Editing a minibinder against an Acidithiobacillus tetratricopeptide repeat protein

Target sequence: MSGAEHGYGPDQYRLGLAYAAGDGVAQNFSEAAHWWRKGAYNINPQAELMLGEAYAHGWGVPRDIDKAIHWWKAAVRYGPPEVASRAQLLLDSAV

Starting binder: SSLSKEEKKKIELKKIEKEKKQDIKNLKNIYESEIKKLNKLLKKAKSKKEKKKIKKEIKIWDEKYLDRLESILIDEIDDKEEVLKQ

This is the structural model for those sequences.
Amino acid sequence: MSGAEHGYGPDQYRLGLAYAAGDGVAQNFSEAAHWWRKGAYNINPQAELMLGEAYAHGWGVPRDIDKAIHWWKAAVRYGPPEVASRAQLLLDSAV
Amino acid sequence: SSLSKEEKKKIELKKIEKEKKQDIKNLKNIYESEIKKLNKLLKKAKSKKEKKKIKKEIKIWDEKYLDRLESILIDEIDDKEEVLKQ
């Protein structure tokens, strides 16, 4: 929690995963999306990918395919190769 | 004794503004830290080719920063619109 609350993107991504899985906390997709959004703002590419998934599926946020595409494009354009490749596959399936 | 619907909206709008200001501050700190590192490398660079590569990386970070700032600002607008619809 401490690193996540202080804007450290990798901790925010992992906290989002914990809430999505109910690992060490009660499962809560609204909290997962909240923390993935914070991680995406802090340029964490894994959080960008998961935020796109959250919007595509309506996990803790209203489903919004345009926002999902926005975040997946950011992951493709700026992410490391592994993340960019996964985001591209998601973009290809959304079009 | 209870807050009106309009007072509750006003409070929530201010909360959104405060949170987005903090989000922008965090992003700016990340950007400034990375630019500082790149400027140090640029001062140490000995060849024209190495300098050009570092300048390209600076430009990429400028683009990341502006893109993410836009995302935060758009999300602020969207979050406020959602409150106002309630």
């Amino acid at each position: 929690m401490s690193g996540a609350e202080h804007g450290y993107g990798p901790d925010q991504y992992r906290l989002g995963l914990a809430y999505a899985a109910g690992d060490g906390v009660a499962q809560n997709f609204s909290e997962a999306a909240h923390w993935w959004r914070k991680g995406a703002y802090n340029i964490n590419p894994q959080a960008e990918l998961m935020l796109g998934e959250a919007y595509a599926h309506g996990w803790g946020v209203p489903r919004d395919i345009d926002k999902a595409i926005h975040w997946w494009k950011a992951a493709v354009r700026y992410g490391p190769p592994e993340v960019a490749s996964r985001a591209q596959l998601l973009l290809d399936s959304a079009v | 004794s209870s807050l009106s619907k309009e007072e509750k909206k006003k409070i929530e709008l201010k909360k959104i503004e405060k949170e987005k200001k903090q989000d922008i501050k965090n992003l700016k700190n990340i950007y400034e830290s990375e630019i500082k590192k790149l400027n140090k490398l640029l001062k140490k660079a000995k060849s024209k080719k190495e300098k050009k590569k570092i300048k390209k990386e600076i430009k990429i970070w400028d683009e990341k920063y502006l893109d993410r700032l836009e995302s935060i600002l758009i999300d602020e607008i969207d979050d406020k619109e959602e409150v106002l619809k309630q």

Every structure here is a computed model, and every outcome is a prediction drawn from those models rather than a measurement.

1. Q: On the binder's second helix, I72 rests against target Y41, while D75 hydrogen-bonds to that tyrosine and salt-bridges target R37. Does I72L+D75W reduce predicted affinity? A: Yes, sharply, leaving no credible complex. Trading a small, charged partner for bulky tryptophan is a plausible cause, though I72L may contribute. The starting design remains the parent, the best design so far.

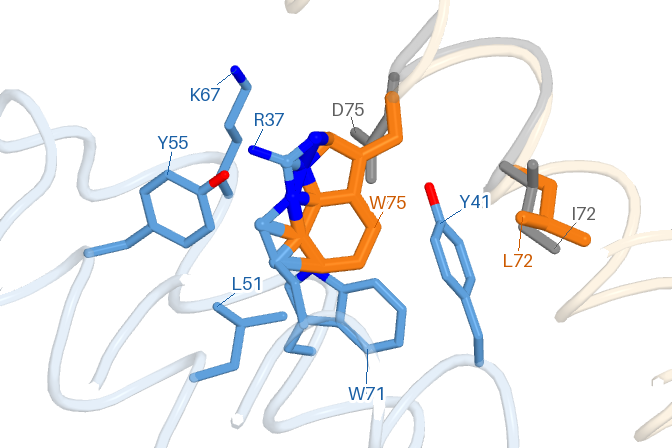
I72L+D75W near target R37 and Y41, with old side chains gray, new ones orange and target residues blue. Throughout, dashed lines are the polar contacts of just the one model drawn; the text goes by what most predictions agree on, which may be fewer bonds.

2. Q: Binder E19, on the first helix, grazes target K38, and binder D78 salt-bridges target K67. Would E19I+D78S disrupt modelled binding? A: Yes, severely, and no reliable placement emerges. Both edits remove a negative charge beside a target lysine, so either could be responsible.

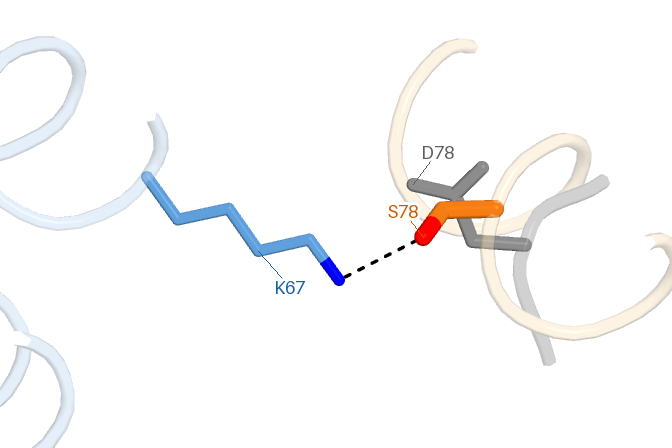
D78S beside target K67.

3. Q: Binder R68, on the second helix, salt-bridges target E48, hydrogen-bonds to the target's A40 backbone and lies against its Y41 and W71. Binder D75 engages target R37 and Y41. What is the net predicted effect of R68Y+D75Q? A: A large loss in binding, with no dependable pose. Neither replacement is charged, so two salt bridges are presumably forfeited together.

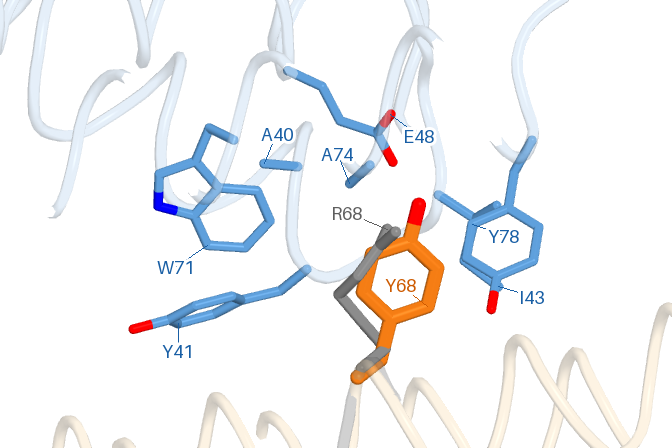
R68Y overlaid on the parent's pose, near target A40, Y41, E48 and W71.

4. Q: Binder E19 only brushes target K38. With E19D, would the binder be expected to hold on more firmly? A: No, about as firmly as before. The shorter acid forms a salt bridge with K38, but an exposed ion pair may gain little over contact with water. The parent stays.

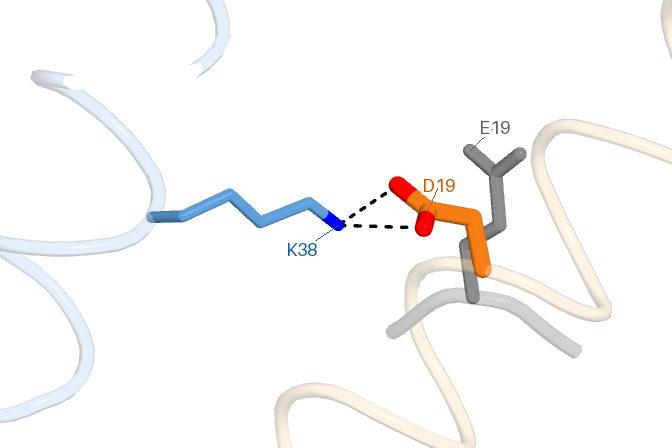
E19D beside target K38.

5. Q: Binder E63, within the second helix, makes glancing contact with target Y78. What happens to predicted binding with E63P? A: It falls steeply, and the binder has no convincing position. So slight a contact hardly explains this. More likely, proline, which lacks a backbone amide hydrogen, distorts a helix that carries much of the interface.

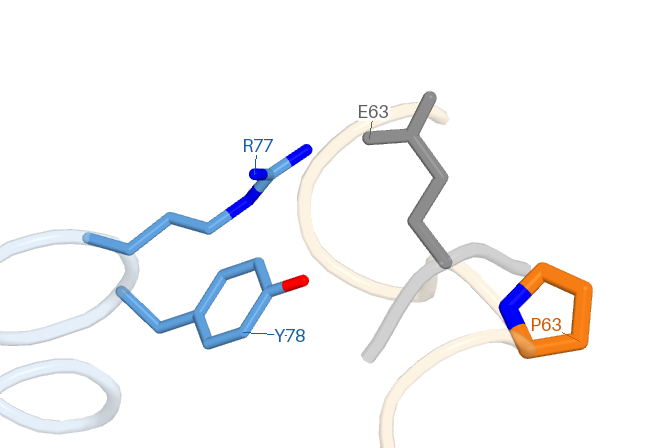
E63P superimposed on the parent's pose, near target R77 and Y78.

6. Q: Binder L27, on the first helix, meets I43 in a target loop, and binder K64, on the second, leans on target Y78. Is L27F+K64A predicted to bind worse than the parent? A: Yes, far worse, with no trustworthy complex. Phenylalanine may crowd the loop, or alanine may be too short to cover the tyrosine.

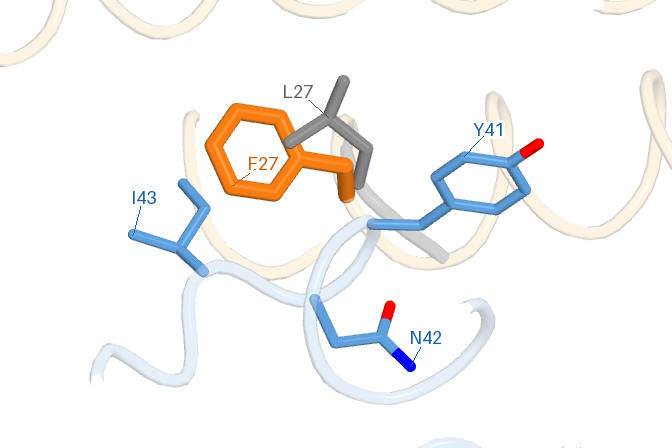
L27F placed on the parent's pose, near target Y41, N42 and I43.

7. Q: Binder K64 contacts target Y78, and binder D75 contacts target R37 and Y41. Does K64I+D75W lower computed affinity? A: Yes, greatly, and no clear pose results. Every variant replacing D75 has lost heavily, which suggests the aspartate matters, but each also carries another edit.

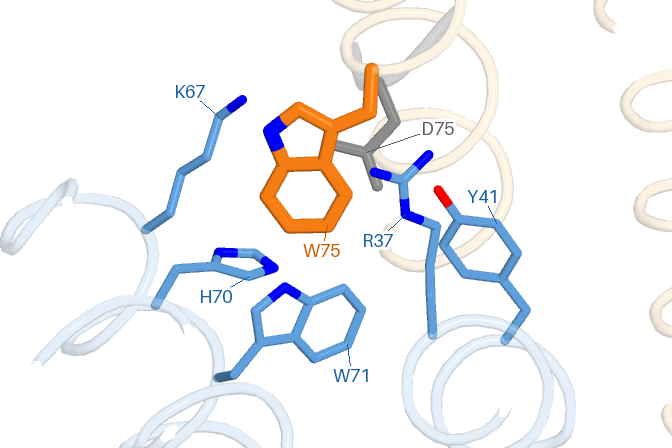
D75W among target R37, Y41, K67, H70 and W71.

8. Q: Binder K20, on the first helix, lies against target Y41, close to the like charge of target R37. Would K20M disrupt predicted binding? A: Yes, badly, leaving the binder's placement uncertain. The contacts do not explain this, since methionine should ease the repulsion and could still reach the ring.

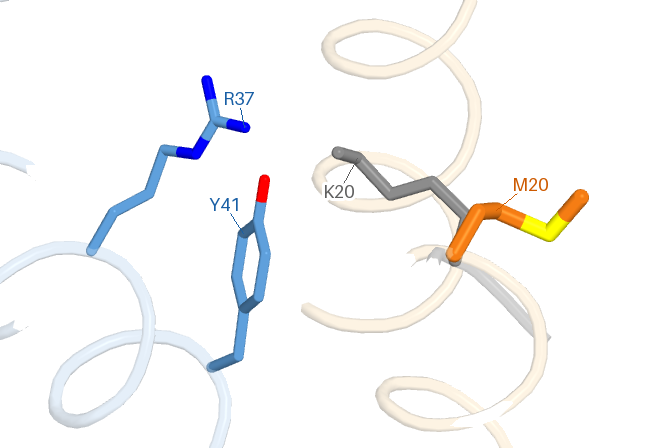
K20M beside target R37 and Y41.

9. Q: Binder D23, on the first helix, salt-bridges target K38 and touches Y41, while binder R68 links target A40, Y41, E48 and W71. What net effect is predicted for D23N+R68N? A: A large loss in binding, without a credible complex. Asparagine lacks the charge of either residue and the reach of arginine, so both edits may cost something.

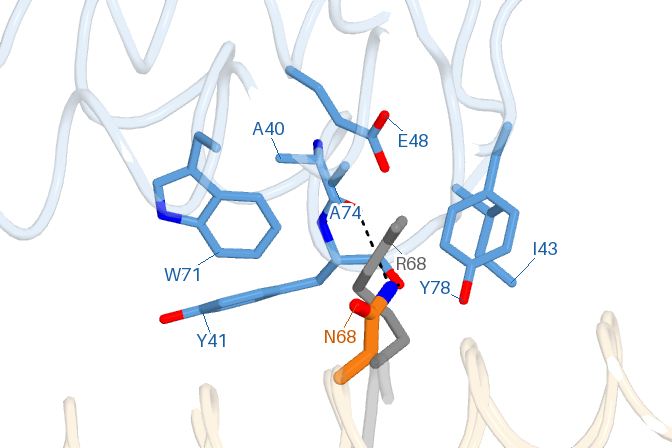
R68N near target A40, Y41, E48 and W71.

10. Q: On the binder's first helix, N26 skims target G7 and N42, and I30 rests on N42. Would N26E+I30L give a firmer modelled hold? A: Yes, firmer. Binder E26 settles against target G7, L30 reaches target I43 as well as N42, and D75 gains a salt bridge to target K67. Fuller packing probably helps, though the credit cannot be divided. This variant becomes the parent.

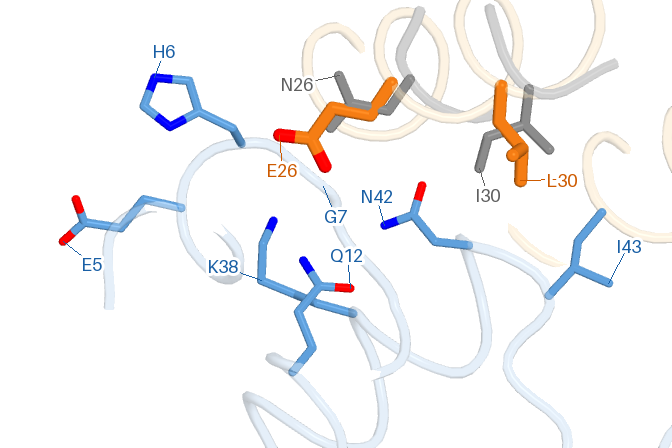
N26E+I30L near target G7, N42 and I43.

11. Q: Binder S71, on the second helix, hydrogen-bonds to target H70 and touches target W71. What happens to predicted binding with S71M? A: It goes up. Methionine lies against both rings, and its long, flexible, nonpolar side chain apparently outweighs the loss of serine's hydrogen bond and another between binder D67 and target Y78. The edit is carried forward.

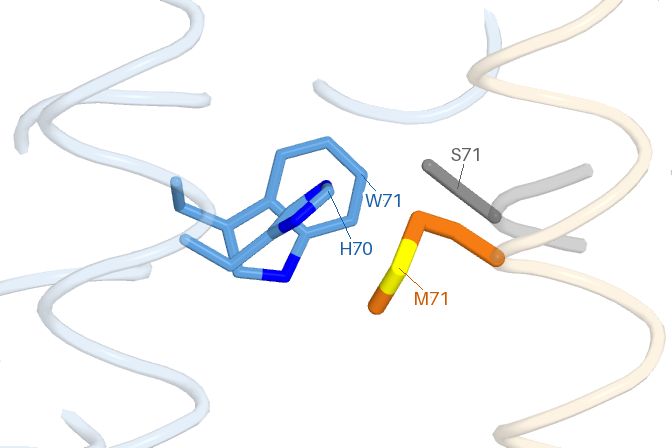
S71M beside target H70 and W71.

12. Q: Binder D23 engages target K38 and Y41, and binder L30 contacts target N42 and I43. Is D23E+L30I expected to bind worse than the parent? A: Yes, worse. E23 keeps the aspartate's contacts, but I30 loses target I43 and binder K20 leaves target Y41. New links from binder E19 to target K38 and binder D67 to target H70 evidently do not compensate for the thinner packing. The parent stands.

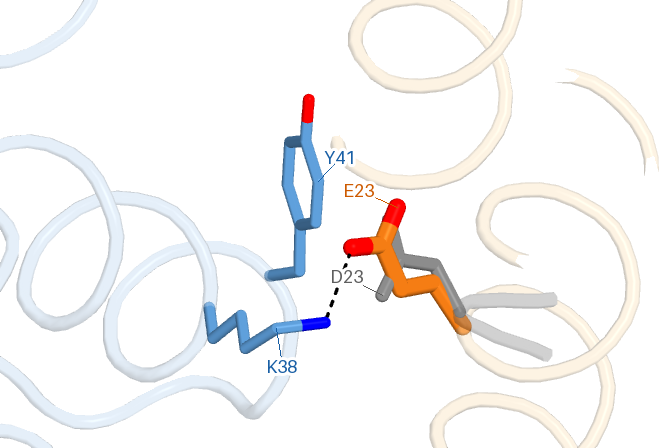
D23E beside target K38 and Y41.

13. Q: Binder L27 touches target I43, and binder K64 now touches both I43 and Y78. Does L27I+K64M reduce predicted affinity? A: No, it raises it. Both replacements keep those partners. Binder E26 shifts from target G7 to Y8 and hydrogen-bonds to Q12, while binder E57 gains a hydrogen bond to target Y78. Methionine may suit this nonpolar patch by offering lysine's reach without its charge, which alanine and isoleucine cannot, though neither edit is tested alone. Both pass into the new parent.

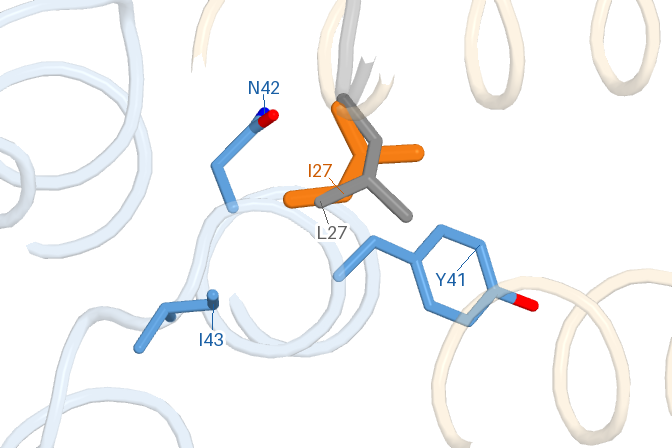
L27I near target Y41, N42 and I43.

14. Q: Binder L30 now only grazes target G3, H6 and N42, while binder M71 covers target H70 and W71. Would L30V+M71E disrupt computed binding? A: Yes, severely, with no reliable pose. Putting a carboxylate against the tryptophan probably hurts, and the shorter valine may add to the loss.

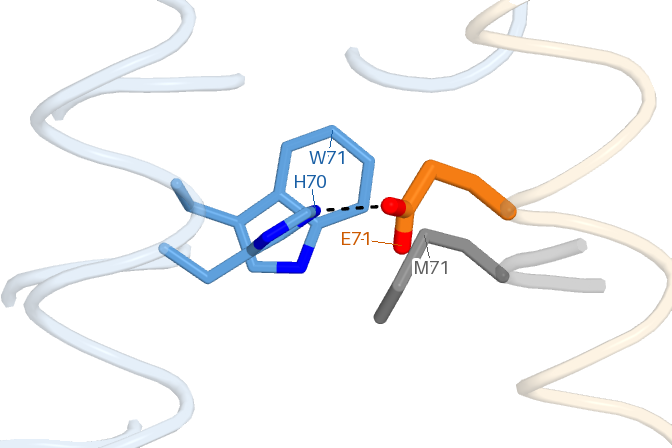
M71E beside target H70 and W71.

15. Q: Binder K20 sits on target Y41 near R37, and binder E26 touches target Y8 and hydrogen-bonds to Q12 and N42. What is the net predicted effect of K20R+E26D? A: Essentially none. R20 makes no lasting contact, D26 falls back to target G7, and binder D75 loses its salt bridge to target R37. Why these losses cost so little is unclear, although position 20 stays positive, unlike in K20M. The parent is retained.

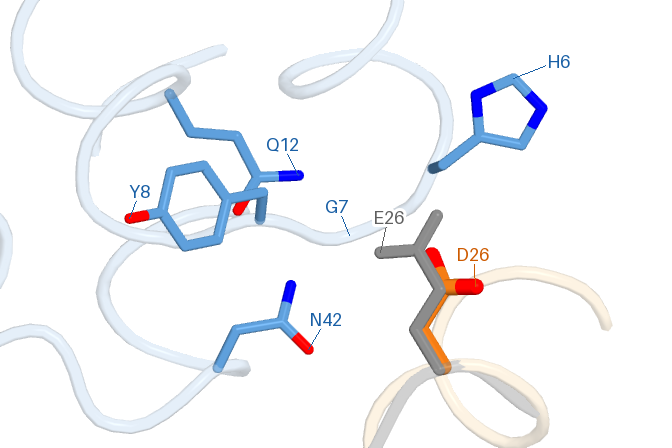
E26D near target G7, Y8, Q12 and N42.

16. Q: Binder D23 pairs with target K38 and touches Y41, while binder R68 contacts target A40, Y41, I43, E48 and W71. Would D23N+R68A give a firmer predicted hold? A: No, a far weaker one. The binder shifts, N23 finds no stable partner, A68 scarcely reaches target Y41, and binder E26 loses target Y8 and Q12. Removing the arginine's network is a likely cause, but D23N may share the blame.

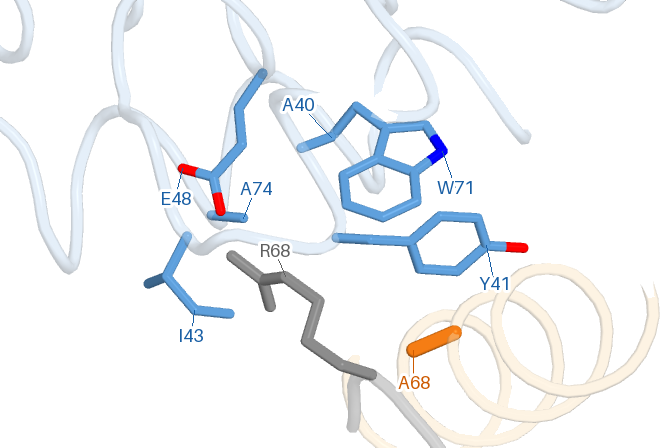
R68A near target A40, Y41, I43, E48 and W71.

The best design is variant 13, which carries N26E+L27I+I30L+K64M+S71M. Its modelled interface is confident, and it is predicted to bind far better than the start.

Final binder: SSLSKEEKKKIELKKIEKEKKQDIKEIKNLYESEIKKLNKLLKKAKSKKEKKKIKKEIKIWDEMYLDRLEMILIDEIDDKEEVLKQ

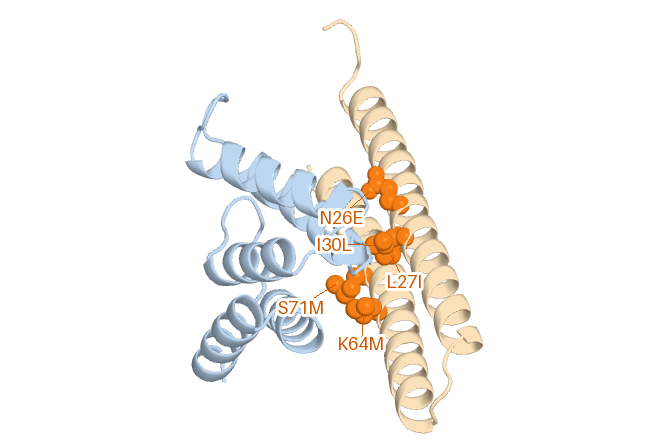
The final complex, with the target pale blue, the binder pale orange and the changed side chains as orange spheres.

Against this target, the predictions favor nonpolar packing alongside matched charges. Binder R68 is central, reaching target E48 and the A40 backbone across Y41 and W71. Acids at binder positions 23, 75, 78 and 79 meet target K38, R37 and K67, with D23, I72 and D75 also touching target Y41. The evidence for keeping these residues comes from contacts and paired edits.

The clearest single gain is methionine at binder 71, over target H70 and W71. Methionine at 64 and isoleucine at 27 are favored together around target I43 and Y78, as are glutamate at 26 and leucine at 30 near target N42. Position 20 seems to need a positive side chain, while 19 accepts either acid. The predictions argue against proline in the second helix and, more tentatively, against neutralizing the charged contacts, bulky rings at 27 or 75, shortening 64 or 68, and an acid at 71.